Client: A phenylalanine on a helix of the target sits among aromatic side chains from my nanobody. What surrounds it? The target is a DUF6922 domain-containing protein.

Target sequence: MDKAVKISSVFPKHLFWDVKLEQLDADRDQDLIIPRALFMTSEISFQEDIEKLERIYSSAAIINTLKNTKERISNRVCEMVADRYHIPVFHRYSHR

Starting nanobody sequence: EVQLLESGGGEVQPGGSLRLSCAASGFTFSKSWMSWYRQAPGKQREWVSTINPGGDTFYAESVKGRFTISRDNAKNTLYLQMSSLRAEDTAVYYCAAFEYDDDTGDQYFYWGQGTLVTVKP

Predicted complex (target, then binder):
Amino acid sequence: MDKAVKISSVFPKHLFWDVKLEQLDADRDQDLIIPRALFMTSEISFQEDIEKLERIYSSAAIINTLKNTKERISNRVCEMVADRYHIPVFHRYSHR
Amino acid sequence: EVQLLESGGGEVQPGGSLRLSCAASGFTFSKSWMSWYRQAPGKQREWVSTINPGGDTFYAESVKGRFTISRDNAKNTLYLQMSSLRAEDTAVYYCAAFEYDDDTGDQYFYWGQGTLVTVKP
Repeated sequence: MDKAVKISSVFPKHLFWDVKLEQLDADRDQDLIIPRALFMTSEISFQEDIEKLERIYSSAAIINTLKNTKERISNRVCEMVADRYHIPVFHRYSHR
Repeated sequence: EVQLLESGGGEVQPGGSLRLSCAASGFTFSKSWMSWYRQAPGKQREWVSTINPGGDTFYAESVKGRFTISRDNAKNTLYLQMSSLRAEDTAVYYCAAFEYDDDTGDQYFYWGQGTLVTVKP
């Protein structure tokens, strides 16, 4: 394994306030990285933010992680992801 | 109605200092992620600095050591102290607020109108 994704070179530190960003690993920490990368996304920035993830992760990994995460990810973000990937809308807060 | 009103921009010589302020209303300021962004002519808006609800501060590498973000929750005001200013710091500076409702899963992102900082050559 001579190619490693350095998460700190892709994502800004303010999304990872409670961990050491330079110590994150793309494979080990997928369940944190994917929702955090989109935590503060907006309709204006969404394309740029999700493209950063797509350089590292498949759409299947992104979708499955977001559907099962306990991290904060808004219903609006889930809608944007579903629209981008042409899948049925899903939400983290189904009782809303 | 949410409002973010920036002030404190202006012209300054290289090496000079400015302090930007952002007066906030219409949301729970103390629970928000407050940020500064900037946009130079012909460039995309770029992140400058963030202060989270817990008071942790984060900076882009290009401004680290020169800029200081702070907040005063009693006055609902965000600040950016800029020192050692350079020509490349010339930009419109925007205040931004981010909220996440843990009960509903709703997110809210608000932008100010911007304040111009010009560092003369």

Consultant: That is target Phe39, numbering sequentially along each chain rather than by an antibody scheme. The structures and every effect on binding here are computed from a model's assessment of the interface, not measured.

Binder Trp33, Phe98 and Tyr100 gather around Phe39, and binder Phe98 and Phe109 rest on its neighbour Met40. On one flank, binder Trp47, Thr50 and Phe58 meet target His14. On the other, the binder's CDR3 loop runs along target Arg72 to Asn75.

Client: How does Thr104Val, in CDR3, change affinity for the target?

Consultant: It probably leaves it unchanged, according to the prediction. The threonine only grazes target Asn75 and Tyr93, and valine grazes Asn75 alone. Exchanging a hydroxyl for a methyl seems to matter little with so little contact. The starting design remains the parent sequence, the running best on which each variant is built.

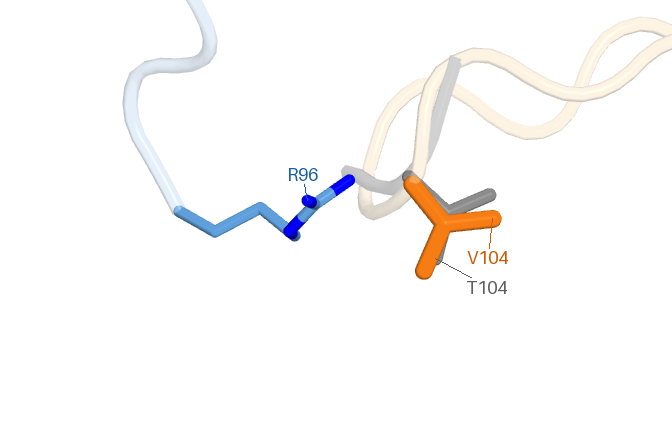
Thr104Val is shown with the old side chain in gray, the new one in orange and target Arg96 in blue. These views use one predicted model apiece and draw its polar contacts as dashes; the text goes by what most predictions agree on, which may be fewer bonds.

Client: Is the effect of Asp103Glu on affinity positive, negative, or null?

Consultant: Null, as modelled. This CDR3 aspartate brushes target Tyr93, while the longer glutamate keeps the charge but finds no lasting partner. The mutation is not kept.

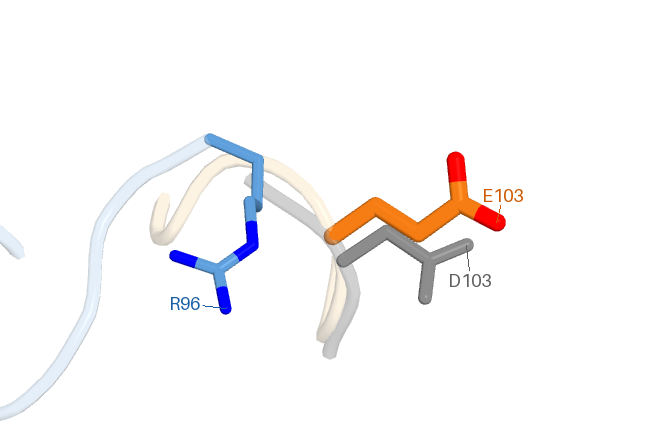
Binder Asp103Glu is shown with target Arg96.

Client: Good or bad for binding: Gly105Trp?

Consultant: Neither, by prediction. The backbone of this CDR3 position hydrogen-bonds to the backbone of target Asn75 either way. Tryptophan adds packing against target Arg92, Tyr93, Ser94 and Arg96, but binder Tyr100 loses its hydrogen bond and packing with Tyr93. The gains and losses may cancel, and glycine stays.

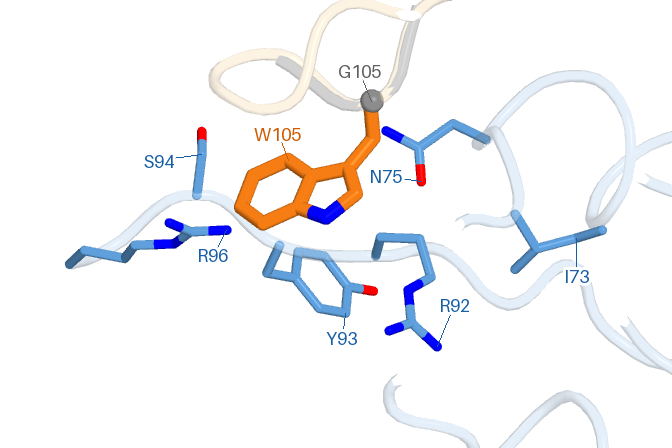
Binder Gly105Trp is shown with target Asn75, Arg92, Tyr93, Ser94 and Arg96.

Client: Estimate whether Gln107Asn improves, impairs, or maintains binding.

Consultant: It is expected to maintain it. The shorter CDR3 amide still lies against target Ser74 and hydrogen-bonds to it, but gives up the bond to the backbone of target Thr41. That bond appears dispensable on its own. The parent sequence keeps glutamine.

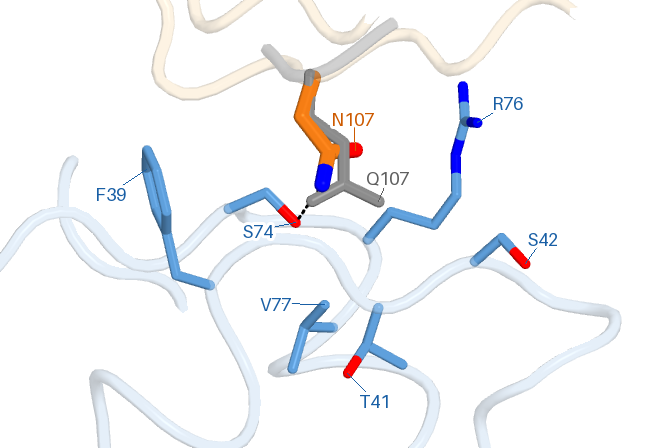
Binder Gln107Asn is shown with target Phe39, Thr41, Ser42 and Ser74.

Client: Does Thr50Asn, in CDR2, reduce how well the binder holds onto the target?

Consultant: No, the predicted hold becomes firmer. Both threonine and asparagine sit against target His14, on a helix. An amide may suit the polar imidazole ring better than a branched side chain does, but the contacts are the same and do not explain the gain. Asn50 joins the parent sequence.

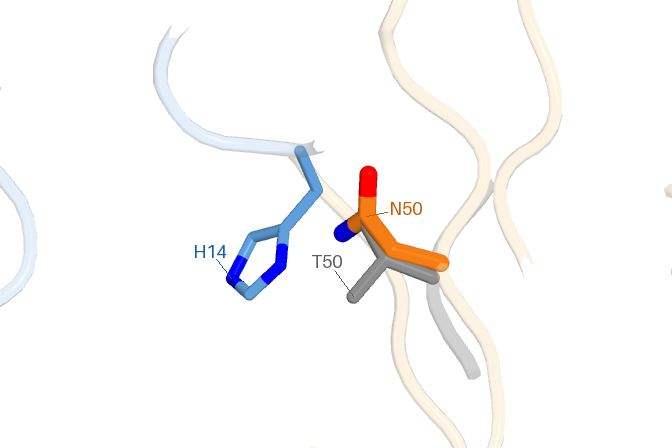
Binder Thr50Asn is shown with target His14.

Client: Consider Asp101Pro. Does it raise, lower, or preserve binding?

Consultant: It lowers predicted binding. The aspartate has no stable target contact and proline only skims target Arg72, but the rest of CDR3 changes its contacts. Binder Tyr100 gains backbone-mediated hydrogen bonds with target Arg72 and Ser74 while losing its packing on Tyr93. Binder Gln107 loses its bond to Ser74, and the backbone of binder Thr104 loses one it makes to target Asn75 in this parent sequence. Proline's rigidity plausibly distorts the loop, and aspartate stays.

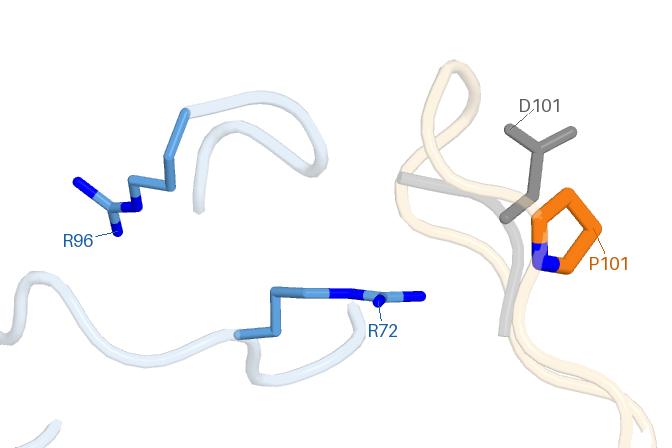
Binder Asp101Pro is shown with target Arg72 and Arg96.

Client: How does Phe98Pro change affinity?

Consultant: It probably lowers it, and the predicted drop is large. The phenylalanine, near the start of CDR3, lies against target Phe39 and Met40. With proline, the binder cannot be placed reliably on the target, so no new contacts can be described. Losing the ring, constraining the backbone or both could be responsible. The variant is dropped.

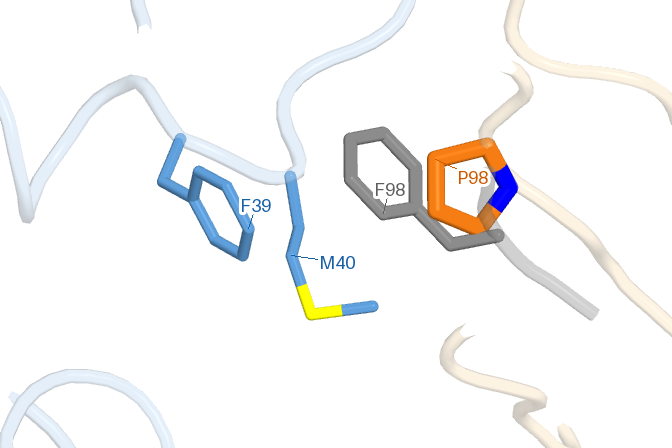
Binder Phe98Pro is shown with target Phe39 and Met40.

Client: Is the effect of Tyr100His positive, negative, or null?

Consultant: The computed effect is null. Histidine keeps this CDR3 position's packing against target Phe39, Arg72, Ser74 and Tyr93, and its hydrogen bond to Tyr93, but loses hold of Ile73. The binder's Thr104 bond to target Asn75 also goes. Meanwhile binder Trp33 reaches Arg72, and binder Glu61 forms a salt bridge with target Lys13. A smaller ring seems adequate, perhaps helped by those gains, but tyrosine stays.

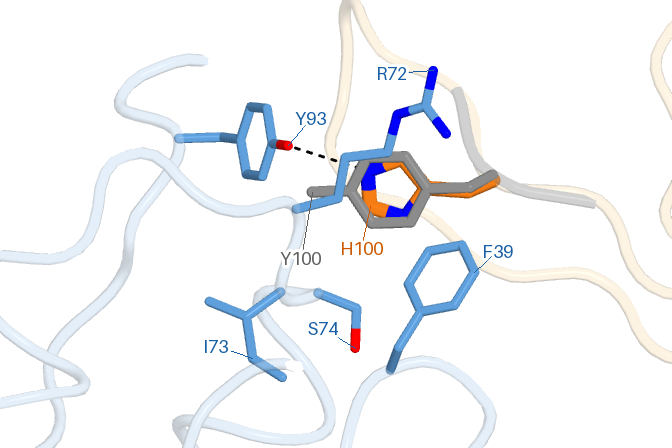
Binder Tyr100His is shown with target Phe39, Arg72, Ile73, Ser74 and Tyr93.

Client: Good or bad for binding: Phe58Asn?

Consultant: Bad, the prediction says. This CDR2 phenylalanine spans target Lys13, His14 and Trp17. Asparagine still meets Lys13 and His14 but no longer Trp17, which suggests that a small polar amide cannot replace a broad ring against the tryptophan. Phe58 is retained.

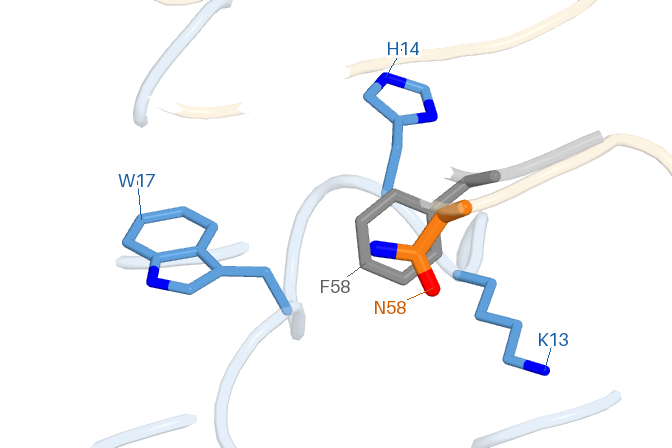
Binder Phe58Asn is shown with target Lys13, His14 and Trp17.

Client: Would you estimate that Trp33Gln improves, impairs, or maintains binding?

Consultant: It is expected to impair it. The CDR1 tryptophan bridges target Trp17 and Phe39, whereas glutamine makes only glancing contact with Met40. Binder Trp47, in the framework, picks up target Pro12, and binder Thr104 loses its bond to target Asn75. The missing aromatic bridge is the likeliest cause. The parent sequence is unchanged.

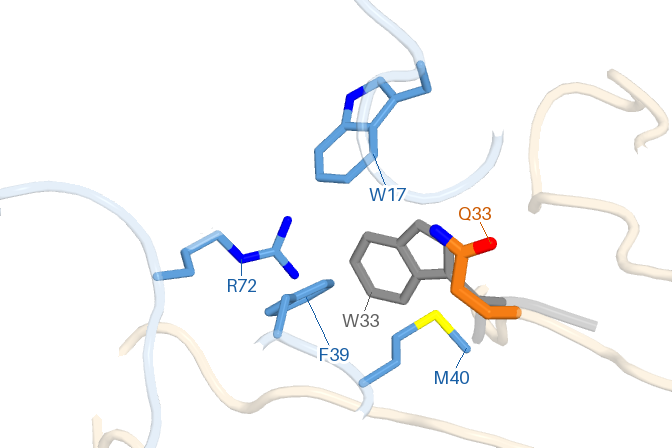
Binder Trp33Gln is shown with target Trp17, Phe39, Met40 and Arg72.

Client: Does Phe109His loosen the binder's hold on the target?

Consultant: No, the modelled hold tightens. Late in CDR3, phenylalanine rests on target Met40 and Ser42. Histidine keeps Ser42 and trades the Met40 contact for a hydrogen bond to the backbone of target Thr41, while binder Thr104 loses its bond to target Asn75. A ring with polar nitrogens may better suit this loop, with its serine and accessible backbone. His109 is carried forward alongside Asn50.

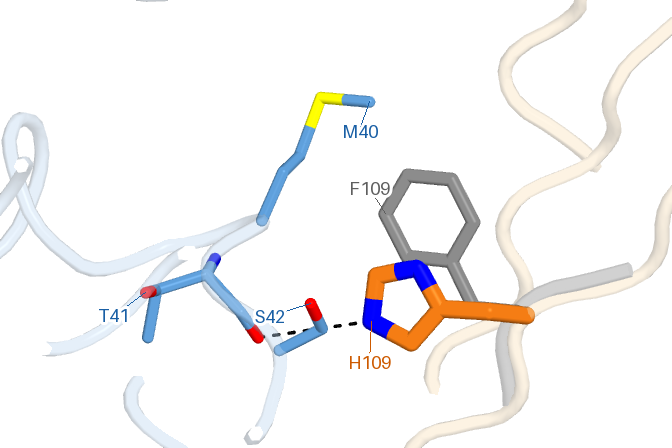
Binder Phe109His is shown with target Met40, Thr41 and Ser42.

Client: Consider Trp33Asp. Does it raise, lower, or preserve binding?

Consultant: It lowers predicted binding sharply. In the current parent sequence, the tryptophan lies against target Phe39 and Met40, and aspartate keeps only Met40. As with glutamine, the Phe39 contact disappears, and placing a charge beside this nonpolar surface probably adds a cost for shedding water. Trp33 stays.

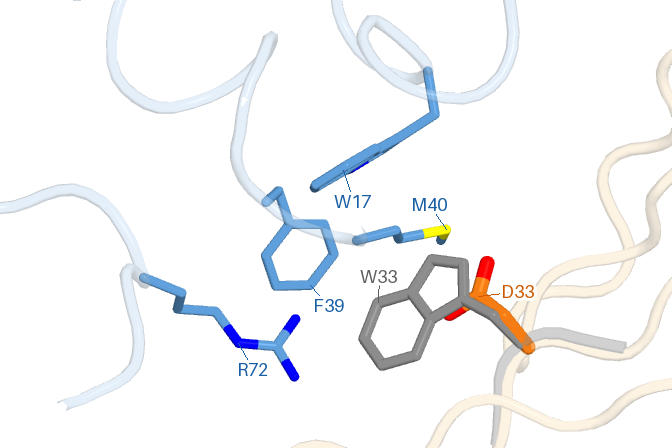
Binder Trp33Asp is shown with target Trp17, Phe39, Met40 and Arg72.

Client: What does Phe98Ser do to affinity?

Consultant: It is predicted to lower it greatly. Serine still touches target Met40 but loses Phe39. Binder Gln107 exchanges its hydrogen bonds to target Thr41 and Ser74 for one to the Phe39 backbone. Binder Trp33 gains contact with target Arg72 and binder Thr104 bonds to target Asn75 again, apparently without making up for the absent ring. The mutation is discarded.

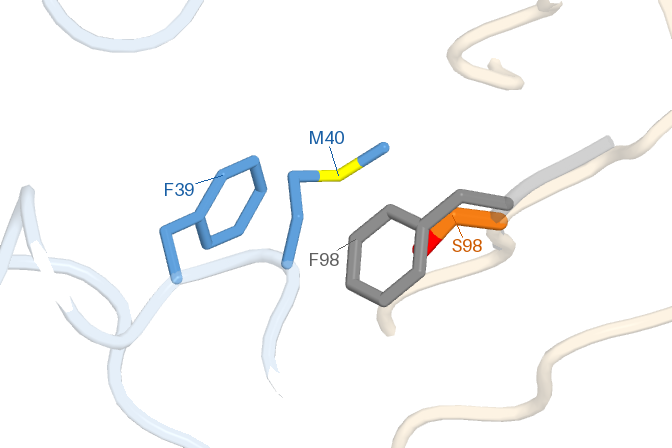
Binder Phe98Ser is shown with target Phe39 and Met40.

Client: With Asn50 and His109 in place, is the effect of Asp103Glu positive, negative, or null?

Consultant: Null again, as computed. Either acid makes only faint contact with target Tyr93. The backbone bond from binder Thr104 to target Asn75 returns with no evident benefit, so aspartate stays.

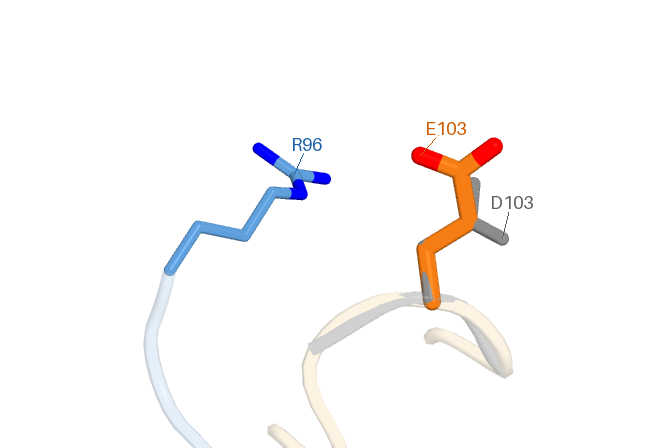
Binder Asp103Glu is shown with target Arg96.

Client: Is Asn52Ser good or bad for binding?

Consultant: Neither good nor bad, in the model. The CDR2 asparagine just grazes target Trp17, and the smaller serine settles more closely against it. So small a side chain may bury too little surface to matter. The parent sequence keeps Asn52.

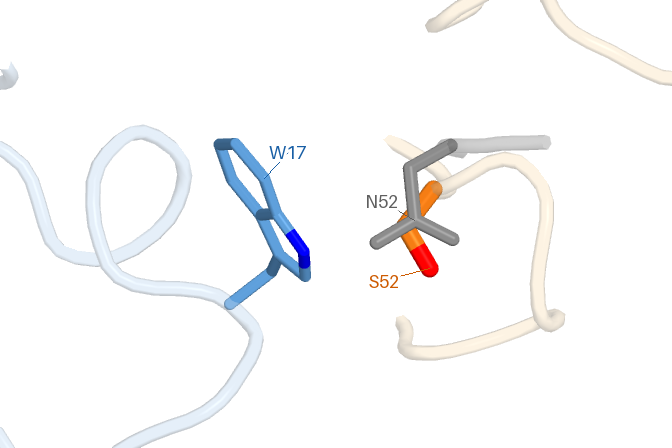
Binder Asn52Ser is shown with target Trp17.

Client: Estimate whether Thr104Met improves, impairs, or maintains binding.

Consultant: It likely maintains it, going by the prediction. Threonine brushes target Asn75 and Tyr93, while methionine hydrogen-bonds to Asn75 through its backbone. The longer side chain gains no packing, which fits the indifference to valine here. Threonine stays.

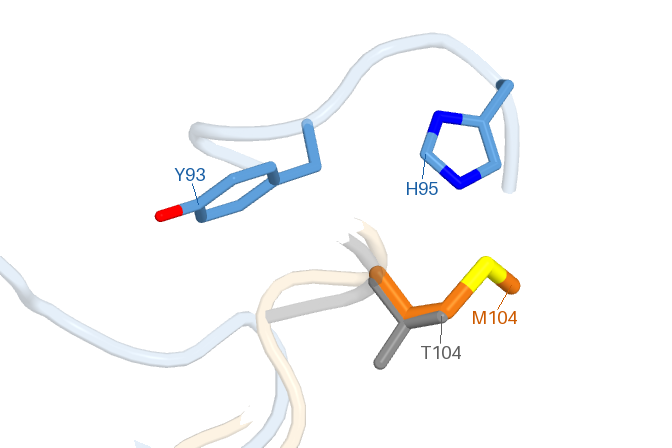
Binder Thr104Met is shown with target Tyr93 and His95.

Client: Does Tyr100Phe weaken the binder's hold?

Consultant: No, the hold is predicted to strengthen. The ring still nestles among target Phe39, Arg72, Ile73, Ser74 and Tyr93. Removing the hydroxyl costs the hydrogen bonds to Tyr93 and the Ile73 backbone, while binder Thr104 regains its bond to target Asn75. Polar groups here may not repay the cost of leaving water, which would also fit histidine doing no better than tyrosine. Phe100 enters the parent sequence.

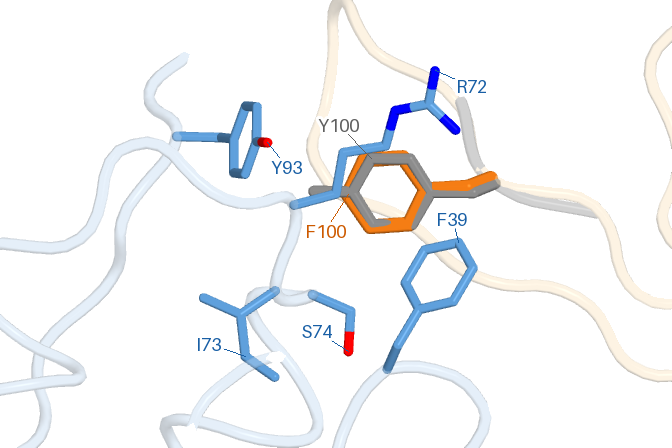
Binder Tyr100Phe is shown with target Phe39, Arg72, Ile73, Ser74 and Tyr93.

Client: Consider Phe98Ile. Does it raise, lower, or preserve binding?

Consultant: It lowers modelled binding by a wide margin. Isoleucine, like serine, keeps target Met40 and loses Phe39. Binder Gln107 again shifts its hydrogen bond from the target's Thr41 backbone to that of Phe39, and it stops packing against Ser74. Hydrophobicity alone seems insufficient, so the reach and flat face of the ring probably matter. Phe98 remains.

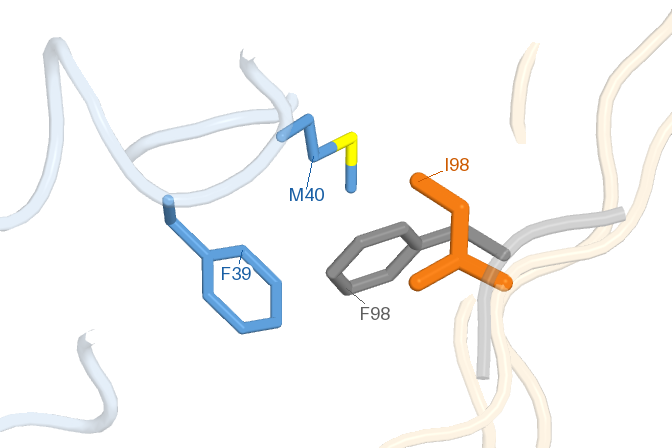
Binder Phe98Ile is shown with target Phe39 and Met40.

Client: How does Asp103Gln change affinity?

Consultant: Predicted affinity stays about the same. Both side chains only skim target Tyr93 and Ser94, so the negative charge appears to contribute little. The mutation is not adopted.

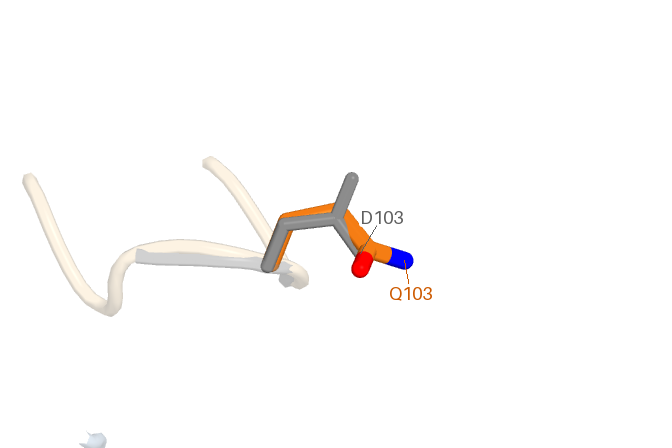
Binder Asp103Gln is shown with no target residue close enough to be drawn.

Client: Which design comes out best overall?

Consultant: The one carrying Thr50Asn, Tyr100Phe and Phe109His. It is predicted to bind far better than the starting nanobody, and its interface is modelled with confidence.

Final sequence: EVQLLESGGGEVQPGGSLRLSCAASGFTFSKSWMSWYRQAPGKQREWVSNINPGGDTFYAESVKGRFTISRDNAKNTLYLQMSSLRAEDTAVYYCAAFEFDDDTGDQYHYWGQGTLVTVKP

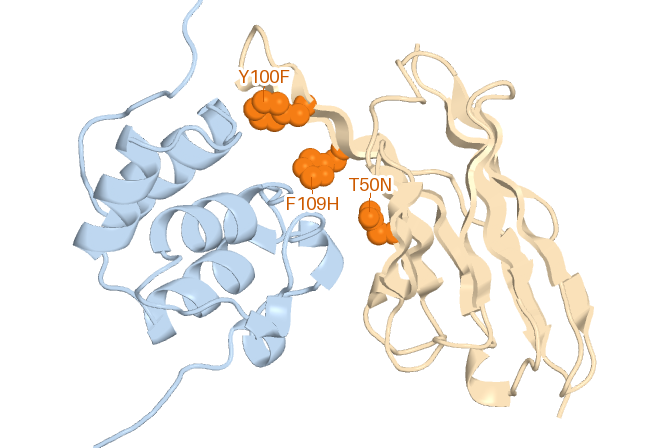
The whole final complex is shown with the target in pale blue, the binder in pale orange and the side chains that differ from the start as orange spheres.

Client: What does this target want from a binder?

Consultant: The predictions favor aromatic rings around target Phe39, Met40 and Trp17. On the binder, that means tryptophan at 33 and phenylalanine at 58, 98 and 100. Position 98 fares badly even with another hydrophobic residue, and at 100 a plain ring does better than hydrogen-bonding ones.

Beside that core, they favor modest polarity, with binder Asn50 against target His14 and binder His109 against the loop from Met40 to Ser42. In the final model, His109 rests on Met40 and Ser42 without its bond to Thr41, so that bond is an uncertain explanation for its benefit.

The final interface also keeps binder Trp47 on target His14, a salt bridge from binder Asp102 to target Arg72, backbone bonds from binder Thr104 and Gly105 to target Asn75, and the amide of binder Gln107 on target Thr41 and Ser74. No variant tests Trp47 or Asp102. Binder positions 52, 103, 104, 105 and 107 tolerate the mutations tried but gain nothing, even when contacts are added.

The predictions argue against proline at binder positions 98 and 101, polar or charged replacements for the rings at 33 and 58, and above all any mutation that gives up aromatic packing on target Phe39.